Mutations of an antibody Fv against the chaperone NapD

A tyrosine on one strand of NapD, a chaperone from Ferrimonas, stood out in the starting complex, where it formed hydrogen bonds with the backbone of the antibody's third heavy-chain loop. All structures and binding outcomes here were predicted, with no affinity measurements behind them.

Target sequence: MEHEYHVVSLVVHANPDKHQLVVEQLQQLSGAELVTHTKEHKYVVVIEGSTRQQVLDGIEAVQAMNGIVSTTLAYHQVDQLDSENAA

Starting Fv: VH: EVQLVESGGGLVKPGGSLRLSCAASGFTLNGYAMHWVRQAPGKGLEWVSSILGNLDLTYYADSVKGRFTISRDNSGNSLFLQMNSLRVEDTAVYYCARQPLPTGLRPPRDYSFNWGQGTLVTVSS VL: QSVLTQTPSASGTPGQRVTISCSGSRSNIGDYKVYWFQQFPGAAPQLLIYRNNNRASGVPARFSGSKSDTSASLAISGLRSEDEAHYYCAATDSSEGFWVFGGGTKVTVL

Predicted structure:
């Protein structure tokens, strides 16, 4: 297992008629948090994981949710144990 | 360590203006979600405004919309709250706070919601 | 205002369990994760619980959070005199711009 920490921020655009369904699905996704909303039925979502694959799986799970129109990766960071201190 | 230091509070008459500052150290302010939260004397906490760093998203409580403006200065690592058309009900201690939501190049290493010590704004005739 | 509702006070003797409730709606606690803040007299608030049930760094295990439907709870087991403070729940609300806070609960240790 790699000693990494991955964090991604997504802007998620949902079908306005499926707001409740989208929120329920986000609440069930491990490592995810619905943080806030924007105008035009978009959400700010954070996904975290201890491996790159966990975060990628989370992004795919969001993209596949019933009621999601599109997702935009706003930020992806890797917090590695020793390499994060390099100048 | 993360530090947030508010300044710019004081006594002002209704209709006046003040600009609050929050100097940040120990992290790059632009990469996080930042908030202003106020507390009237003897009362609870009330959210005022937020800015989500590199997302350029700003949010305001209904009670301050059109009167208050949140902004940041990345070179000085500072958050601001411009308060115009002040009212007696705006009297409060104003806190600056950081939410662990990465919006920039550096991830948060802790998931704490960090608060400054506050600056008092008194709006009185 | 559409705010989170907390009882204004709670009390107990040292060693007892105290529970603080926070009642909201679908647009806040129902849809968003709950945060708890502790505020000692004369001091700034500090994060106690994040994302419903996670303790912030340095927070003793006697503090626990939970959420069910549109309500949240903070429990303090083994109450100590240093726990005397105000406690606030908070969440994002889709009808308000961003955060809403509960009115706060003053915990008194008898």
């Amino acid at each position: 297992m790699e000693h990494e920490y991955h964090v991604v921020s997504l802007v998620v655009h949902a079908n306005p008629d499926k707001h409740q369904l989208v929120v329920e699905q986000l609440q069930q996704l491990s490592g995810a948090e619905l943080v806030t909303h924007t105008k035009e039925h978009k959400y700010v979502v954070v996904i975290e994981g201890s491996t790159r694959q966990q975060v990628l799986d989370g992004i795919e799970a969001v993209q596949a949710m019933n009621g999601i129109v599109s997702t935009t990766l706003a930020y992806h960071q890797v917090d590695q144990l020793d390499s994060e201190n390099a100048a | 360590e993360v530090q947030l230091v508010e300044s710019g509070g004081g006594l002002v008459k209704p209709g006046g203006s003040l600009r609050l500052s929050c100097a940040a150290s120990g992290f790059t302010l632009n990469g996080y979600a930042m908030h202003w939260v106020r507390q009237a004397p003897g009362k609870g906490l009330e959210w005022v405004s937020s800015i989500l760093g590199n997302l350029d998203l700003t949010y305001y409580a209904d009670s301050v919309k059109g009167r208050f403006t949140i902004s940041r200065d990345n070179s000085g690592n500072s958050l601001f709250l411009q308060m115009n058309s002040l009212r007696v009900e705006d009297t409060a201690v104003y806190y600056c706070a950081r939410q662990p939501l990465p919006t920039g190049l550096r991830p948060p290493r802790d998931y704490s919601f960090n608060w400054g010590q506050g600056t008092l704004v008194t709006v009185s005739s | 205002q559409s705010v989170l509702t907390q009882t204004p006070s709670a009390s107990g003797t040292p060693g007892q369990r105290v529970t603080i409730s926070c009642s909201g709606s679908r647009s806040n606690i129902g849809d968003y994760k709950v945060y708890w803040f502790q505020q000692f007299p004369g001091a700034a608030p500090q994060l106690l619980i994040y994302r419903n049930n996670n303790r912030a760094s340095g927070v003793p295990a006697r503090f626990s959070g939970s959420k069910s439907d549109t309500s949240a709870s903070l429990a303090i087991s083994g109450l100590r005199s240093e726990d005397e403070a105000h406690y606030y729940c908070a969440a994002t609300d889709s009808s308000e711009g961003f955060w809403v806070f509960g009115g706060g609960t003053k915990v008194t240790v008898l």

Numbering runs sequentially along each chain. The prefixes H: and L: mark the binder's heavy and light chains, and unprefixed residues belong to the target. Initially, CDR-H3 lay against V7, V35, V46 and that tyrosine, Y75, while the light chain covered E33 to H37 and a neighboring helix.

The first variant combined G to P at position H:31 (CDR-H1) with P to V at H:102 and T to I at H:103 (CDR-H3). The glycine had no steady contact, the proline rested on V7 and Y75, and the threonine grazed Y75. Together the mutations appeared favorable to predicted binding, and this became the current lead. In a shifted pose, H:P31 met Y75, H:V102 made only light contact, and H:I103 lay against G31 to E33, V46 and E48, its backbone hydrogen-bonding to E48. The added nonpolar contact may have helped.

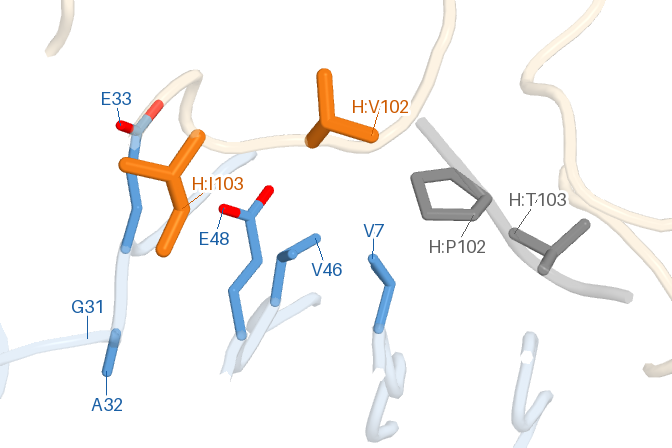
H:T103I and H:P102V near V7, E33, V46 and E48, with the old binder overlaid on the new pose (old side chains gray, new orange, target blue). These views use one predicted model apiece and draw its polar contacts as dashes; the text counts only contacts that most of the models share.

Variant 2 introduced L to E at H:52 (CDR-H2), L to I at H:101 (CDR-H3) and R to Q at L:26 (CDR-L1), replacing residues that touched V44, V35 and Q20, respectively. Predicted binding deteriorated sharply, and no reliable pose emerged. Placing a carboxylate against a valine was one plausible cost.

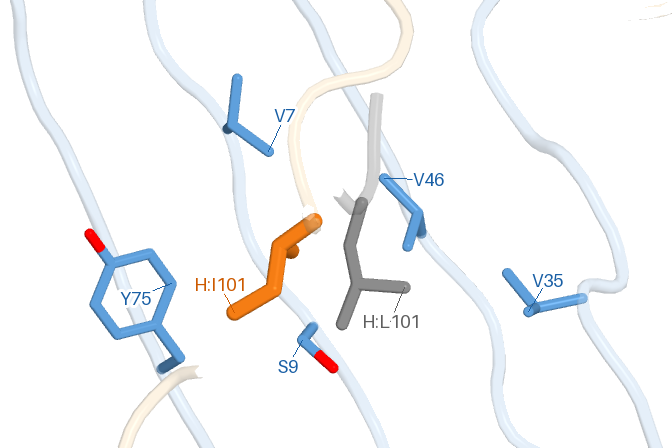
H:L101I near V7, V35, V46 and Y75.

Variant 3 carried N to L at H:30 (CDR-H1), L to Y at H:101 and F to T at L:98 (CDR-L3). The originals brushed Y75, rested on V35 and covered T36, respectively. This variant was dropped as a much poorer predicted binder. It could not be placed with confidence; tyrosine may have crowded V35 while threonine left T36 uncovered.

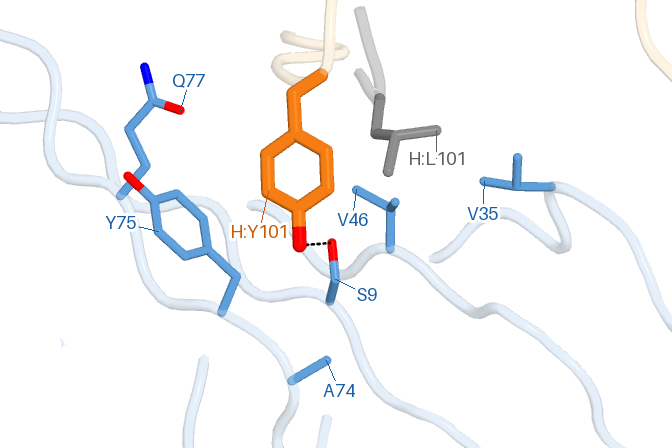
H:L101Y near V35, V46 and Y75.

Variant 4 made G to E at H:104 (CDR-H3), R to H at L:51 (CDR-L2) and S to L at L:95 (CDR-L3). The glycine skimmed E48, the arginine formed a salt bridge with E33, and the serine grazed K39. With these mutations, the complex was predicted to be far less stable. Its geometry was uncertain, but adding an acid and removing a cation probably suited this acidic patch poorly.

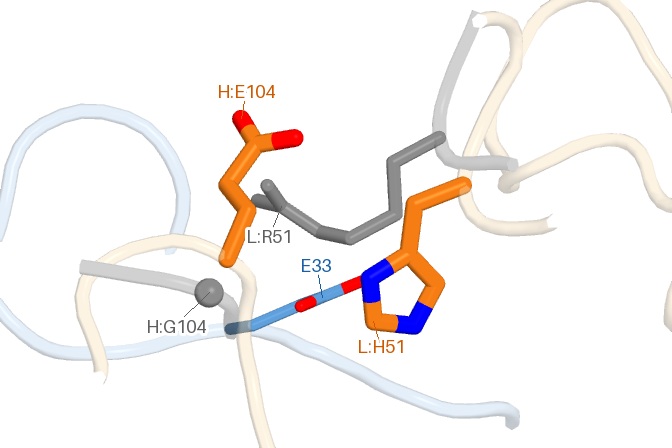
H:G104E and L:R51H, shown with E33.

Variant 5 paired V to H at H:102, which lightly touched V7, V46 and E48, with Y to Q at L:32 (CDR-L1), which lay across L34 to T36. The pair left predicted binding essentially unmoved, and the lead was retained. H:H102 settled on V7, whereas L:Q32 only brushed L34 and V35, so a gain may have offset a loss.

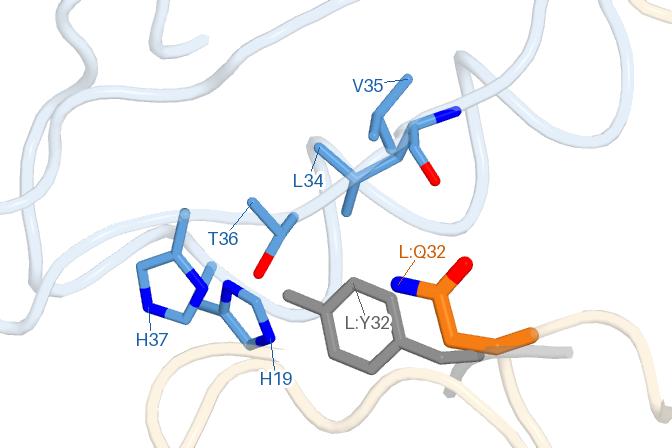
L:Y32Q near L34, V35, T36 and H37.

Variant 6 combined L to Y at H:101 with Y to T at L:32, both in contact with V35. Once these were introduced, the Fv became a much weaker binder in the prediction, without a dependable pose. Disturbing V35's cover from both chains was a possible cause.

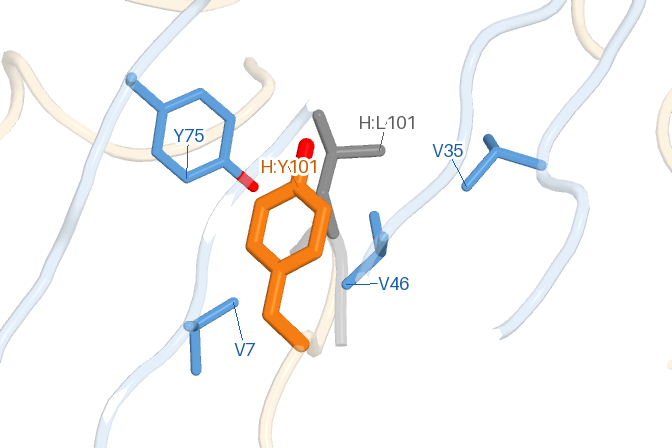
H:L101Y beside V7, V35, V46 and Y75.

Variant 7 introduced L to P at H:105 (CDR-H3), whose backbone hydrogen-bonded to E48, and E to S at L:96 (CDR-L3), which had no steady contact. The pair proved strongly favorable to modelled binding and became the current lead. The pose shifted, bringing H:P105 onto Y5 and L81, H:L101 onto V46 and H:V102 onto E48. Since L:S96 also lacked steady contact, proline was the likelier contributor, perhaps by stiffening the loop, although it was not tested alone.

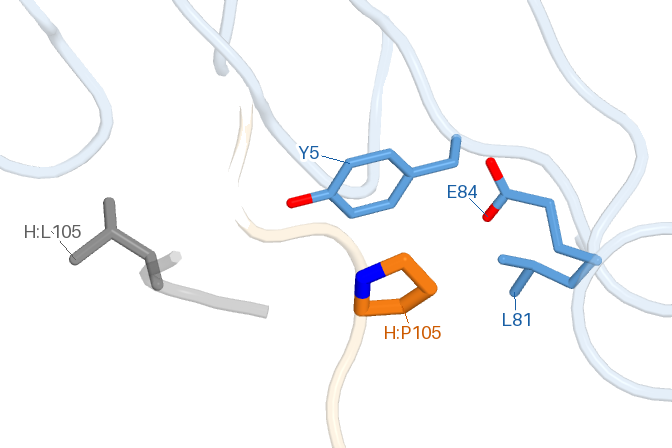
H:L105P near Y5 and L81, with the old binder overlaid on the new pose.

Variant 8 altered CDR-H2 with L to M at H:55, which sat on S9, V44 and A74, and L to R at H:57, which skimmed K42 and V44. The result was a steep decline in predicted binding. No trustworthy pose was obtained; arginine may have been repelled by K42.

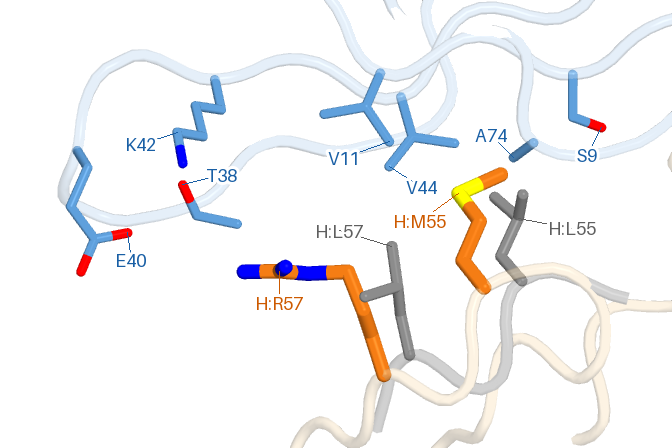
H:L55M and H:L57R near S9, K42, V44 and A74.

Variant 9 carried P to L at H:31, V to I at H:102 and I to S at H:103. The proline touched Q77, the valine lay on V7 and E48, and the isoleucine's backbone bonded to E48. This variant was computed to bind far worse and was set aside. The pose moved, and although H:L31 and H:I102 still reached Q77 and V7, H:S103 only grazed E48, suggesting a loosened loop.

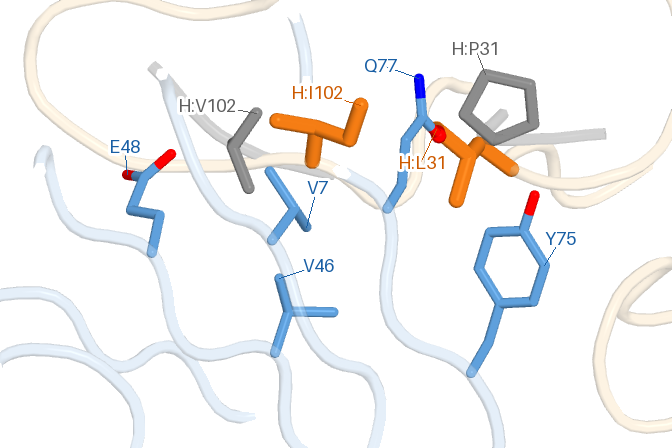
H:V102I and H:P31L near V7, E48 and Q77.

Variant 10 made P to N at H:31, against Q77, and I to Y at H:103, backbone-bonded to E48. The resulting complex was expected to be much less stable. H:N31 kept Q77, but H:Y103 lost the hydrogen bond, and the salt bridge from L:K33 to E33 disappeared. The aromatic ring may have fitted poorly between the acids.

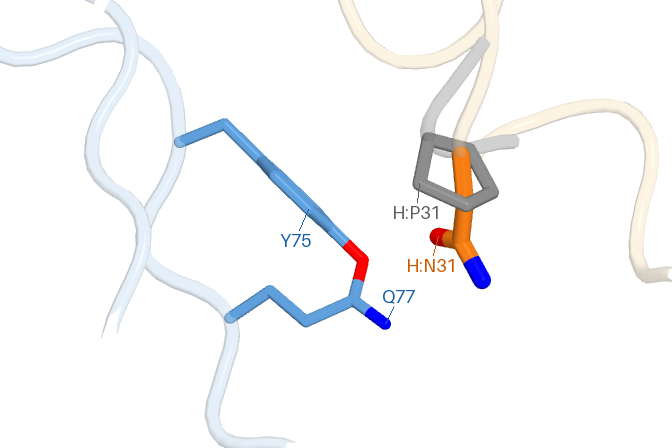
H:P31N near Y75 and Q77.

Variant 11 combined L to Q at H:55, V to I at H:102 and I to T at H:103, changing the residues on S9, V44 and A74, on V7 and E48, and bonded to E48, respectively. These pushed predicted binding far downward. In a shifted pose, H:Q55 retained only A74. H:T103 added a side-chain hydrogen bond to E48, which apparently could not offset the lost packing, including that of H:P105 on L81.

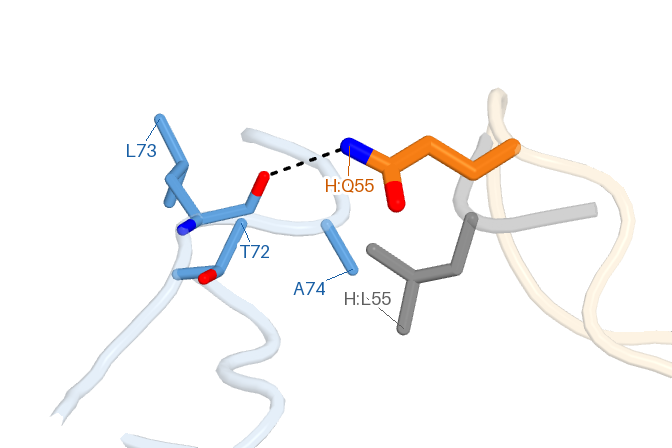
H:L55Q near T72, L73 and A74, with the old binder overlaid on the new pose.

Variant 12 repeated just V to I at H:102 and I to T at H:103, the pair contacting V7 and E48. The Fv again became a far weaker predicted binder, so the H:55 mutation was not needed for a large loss. H:I102 touched V7 and Q77, and H:T103 bonded to E48, but contacts with V46 and L81 and the L:K33 salt bridge were lost. Small changes here seemed to unsettle neighboring residues.

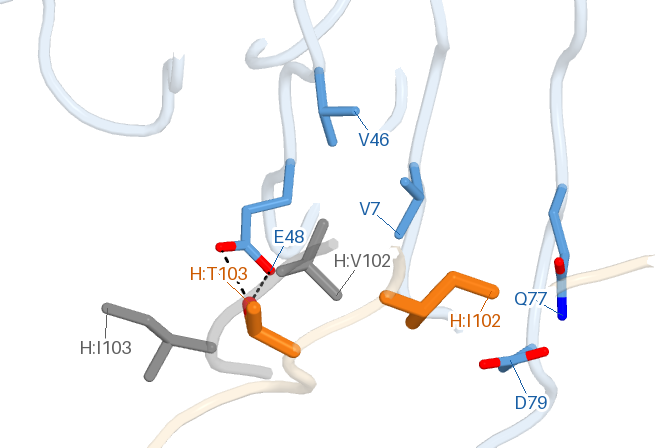
H:V102I and H:I103T near V7, V46, E48 and Q77.

Variant 13 introduced G to F at H:104, whose backbone bonded to E48, and S to R at L:94 (CDR-L3), which rested on H37. The combination appeared highly unfavorable to predicted binding. H:F104 found V8 and Y75, and L:R94 reached H19 and H37, but the pose moved and H:V102 and H:I103 lost their hold on E48. The loop may have needed glycine to approach that residue closely.

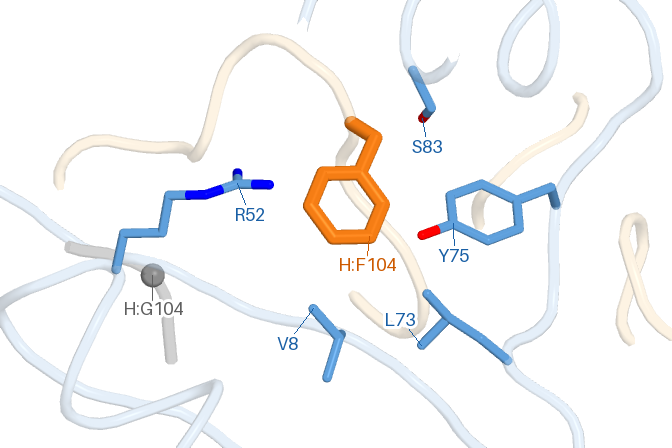
H:G104F near V8, L73 and Y75, with the old binder overlaid on the new pose.

Variant 14 carried L to Y at H:55, V to K at H:102 and Y to P at L:32. The leucine covered S9, V44 and A74, the valine V7 and E48, and the tyrosine L34, T36 and H37, hydrogen-bonding to the last. Computed binding worsened greatly, and no credible pose remained. With several contact points changed together, the cause could not be assigned.

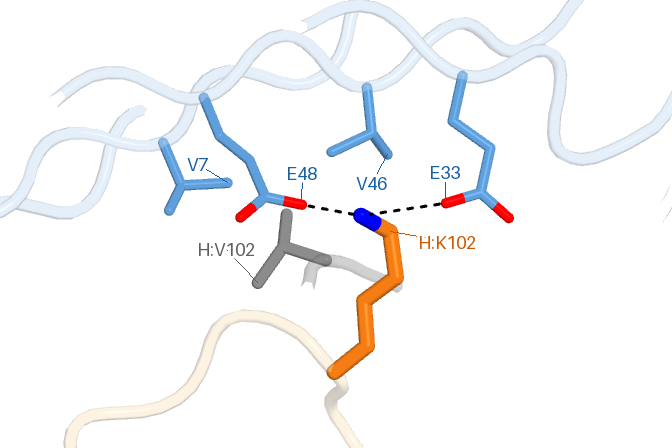
H:V102K near V7, E33, V46 and E48.

Variant 15 paired N to L at H:54 (CDR-H2), hydrogen-bonded to Y75, with F to P at L:98, which lay on V35 and T36. It was a much poorer predicted binder and was discarded. In the shifted pose, H:L54 touched Y75 without the hydrogen bond, and L:P98 only skimmed T36. Either loss could have contributed.

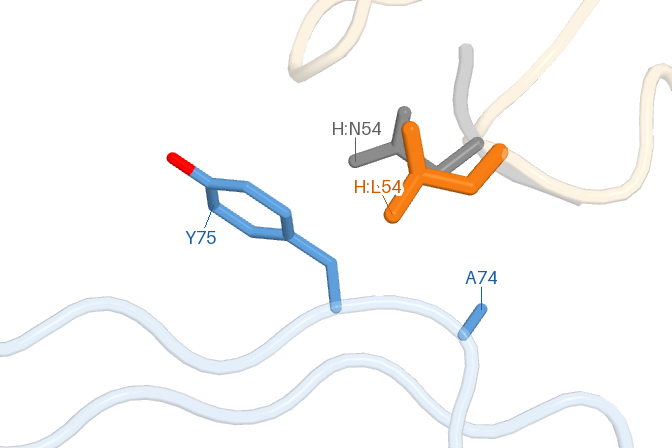
H:N54L near A74 and Y75, with the old binder overlaid on the new pose.

Variant 16 made S to G at L:94, against H37, and S to E at L:96, restoring the original residue at a position without steady contact. The complex was predicted to be more stable, and this became the current lead. L:G94 only brushed H37 and T38, L:E96 made no lasting contact, and L:T92 lost its hydrogen bond to the V35 backbone. The contacts did not explain the gain.

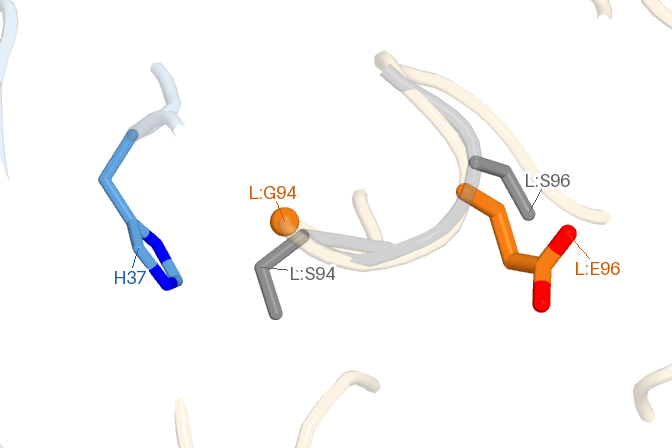
L:S94G and L:S96E, shown with H37.

Variant 17 combined D to R at L:31 (CDR-L1) with G to S at L:94. The aspartate hydrogen-bonded to H19 and Q20 and touched V23, while the glycine grazed H37 and T38. The pair drove predicted binding steeply downward. L:S94 regained H37, but L:R31 kept only a bond to H19, and the shifted pose lost packing on V7, T36 and V44. Because serine had been present in earlier leads, arginine was the likelier source of so large a loss.

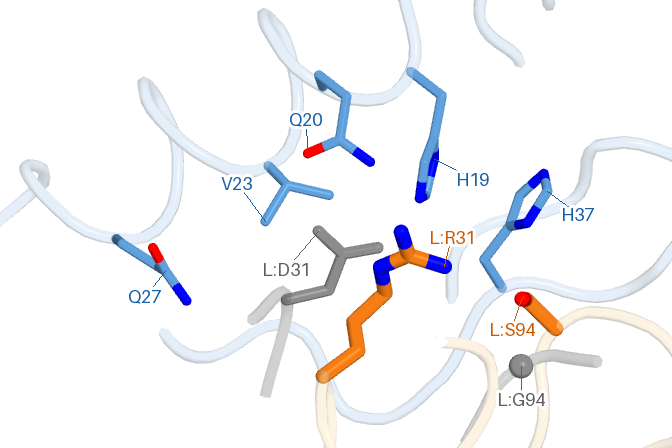
L:D31R and L:G94S near H19, Q20, V23 and H37.

Variant 16 was therefore the best design overall, with a confidently modelled interface and far better predicted binding than the start. It carried G to P at H:31, P to V at H:102, T to I at H:103, L to P at H:105 and S to G at L:94.

Final Fv: VH: EVQLVESGGGLVKPGGSLRLSCAASGFTLNPYAMHWVRQAPGKGLEWVSSILGNLDLTYYADSVKGRFTISRDNSGNSLFLQMNSLRVEDTAVYYCARQPLVIGPRPPRDYSFNWGQGTLVTVSS VL: QSVLTQTPSASGTPGQRVTISCSGSRSNIGDYKVYWFQQFPGAAPQLLIYRNNNRASGVPARFSGSKSDTSASLAISGLRSEDEAHYYCAATDGSEGFWVFGGGTKVTVL

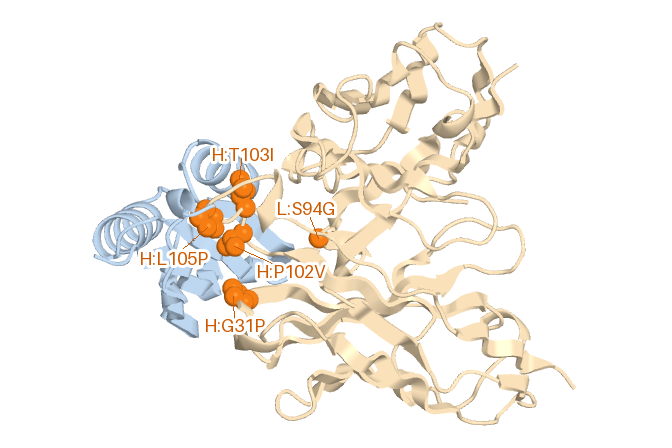
The final complex, with the target pale blue, the binder pale orange and side chains differing from the start as orange spheres.

Overall, the predictions favored nonpolar cover for the target's strand valines: leucines at H:52, H:55 and H:101 over V35, V44 and V46, and H:P31 and H:V102 on V7. They favored H:I103 and H:G104 presenting backbone to E48, followed by H:P105 against Y5 and L81, with H:N54 beside Y75. On the light chain, the preferred arrangement placed cations at L:33 and L:51 against E33, aspartate at L:31 against H19 and Q20, glycine at L:94, and aromatics at L:32 and L:98 around T36, although glutamine at L:32 was tolerated in one earlier pairing.

The predictions disfavored variants that put charge or extra bulk against the valines, replaced H:L101 or H:I103, added a side chain at H:104, or reversed the charge at L:31. Because every mutation was made alongside others, these preferences remain inferences from combinations.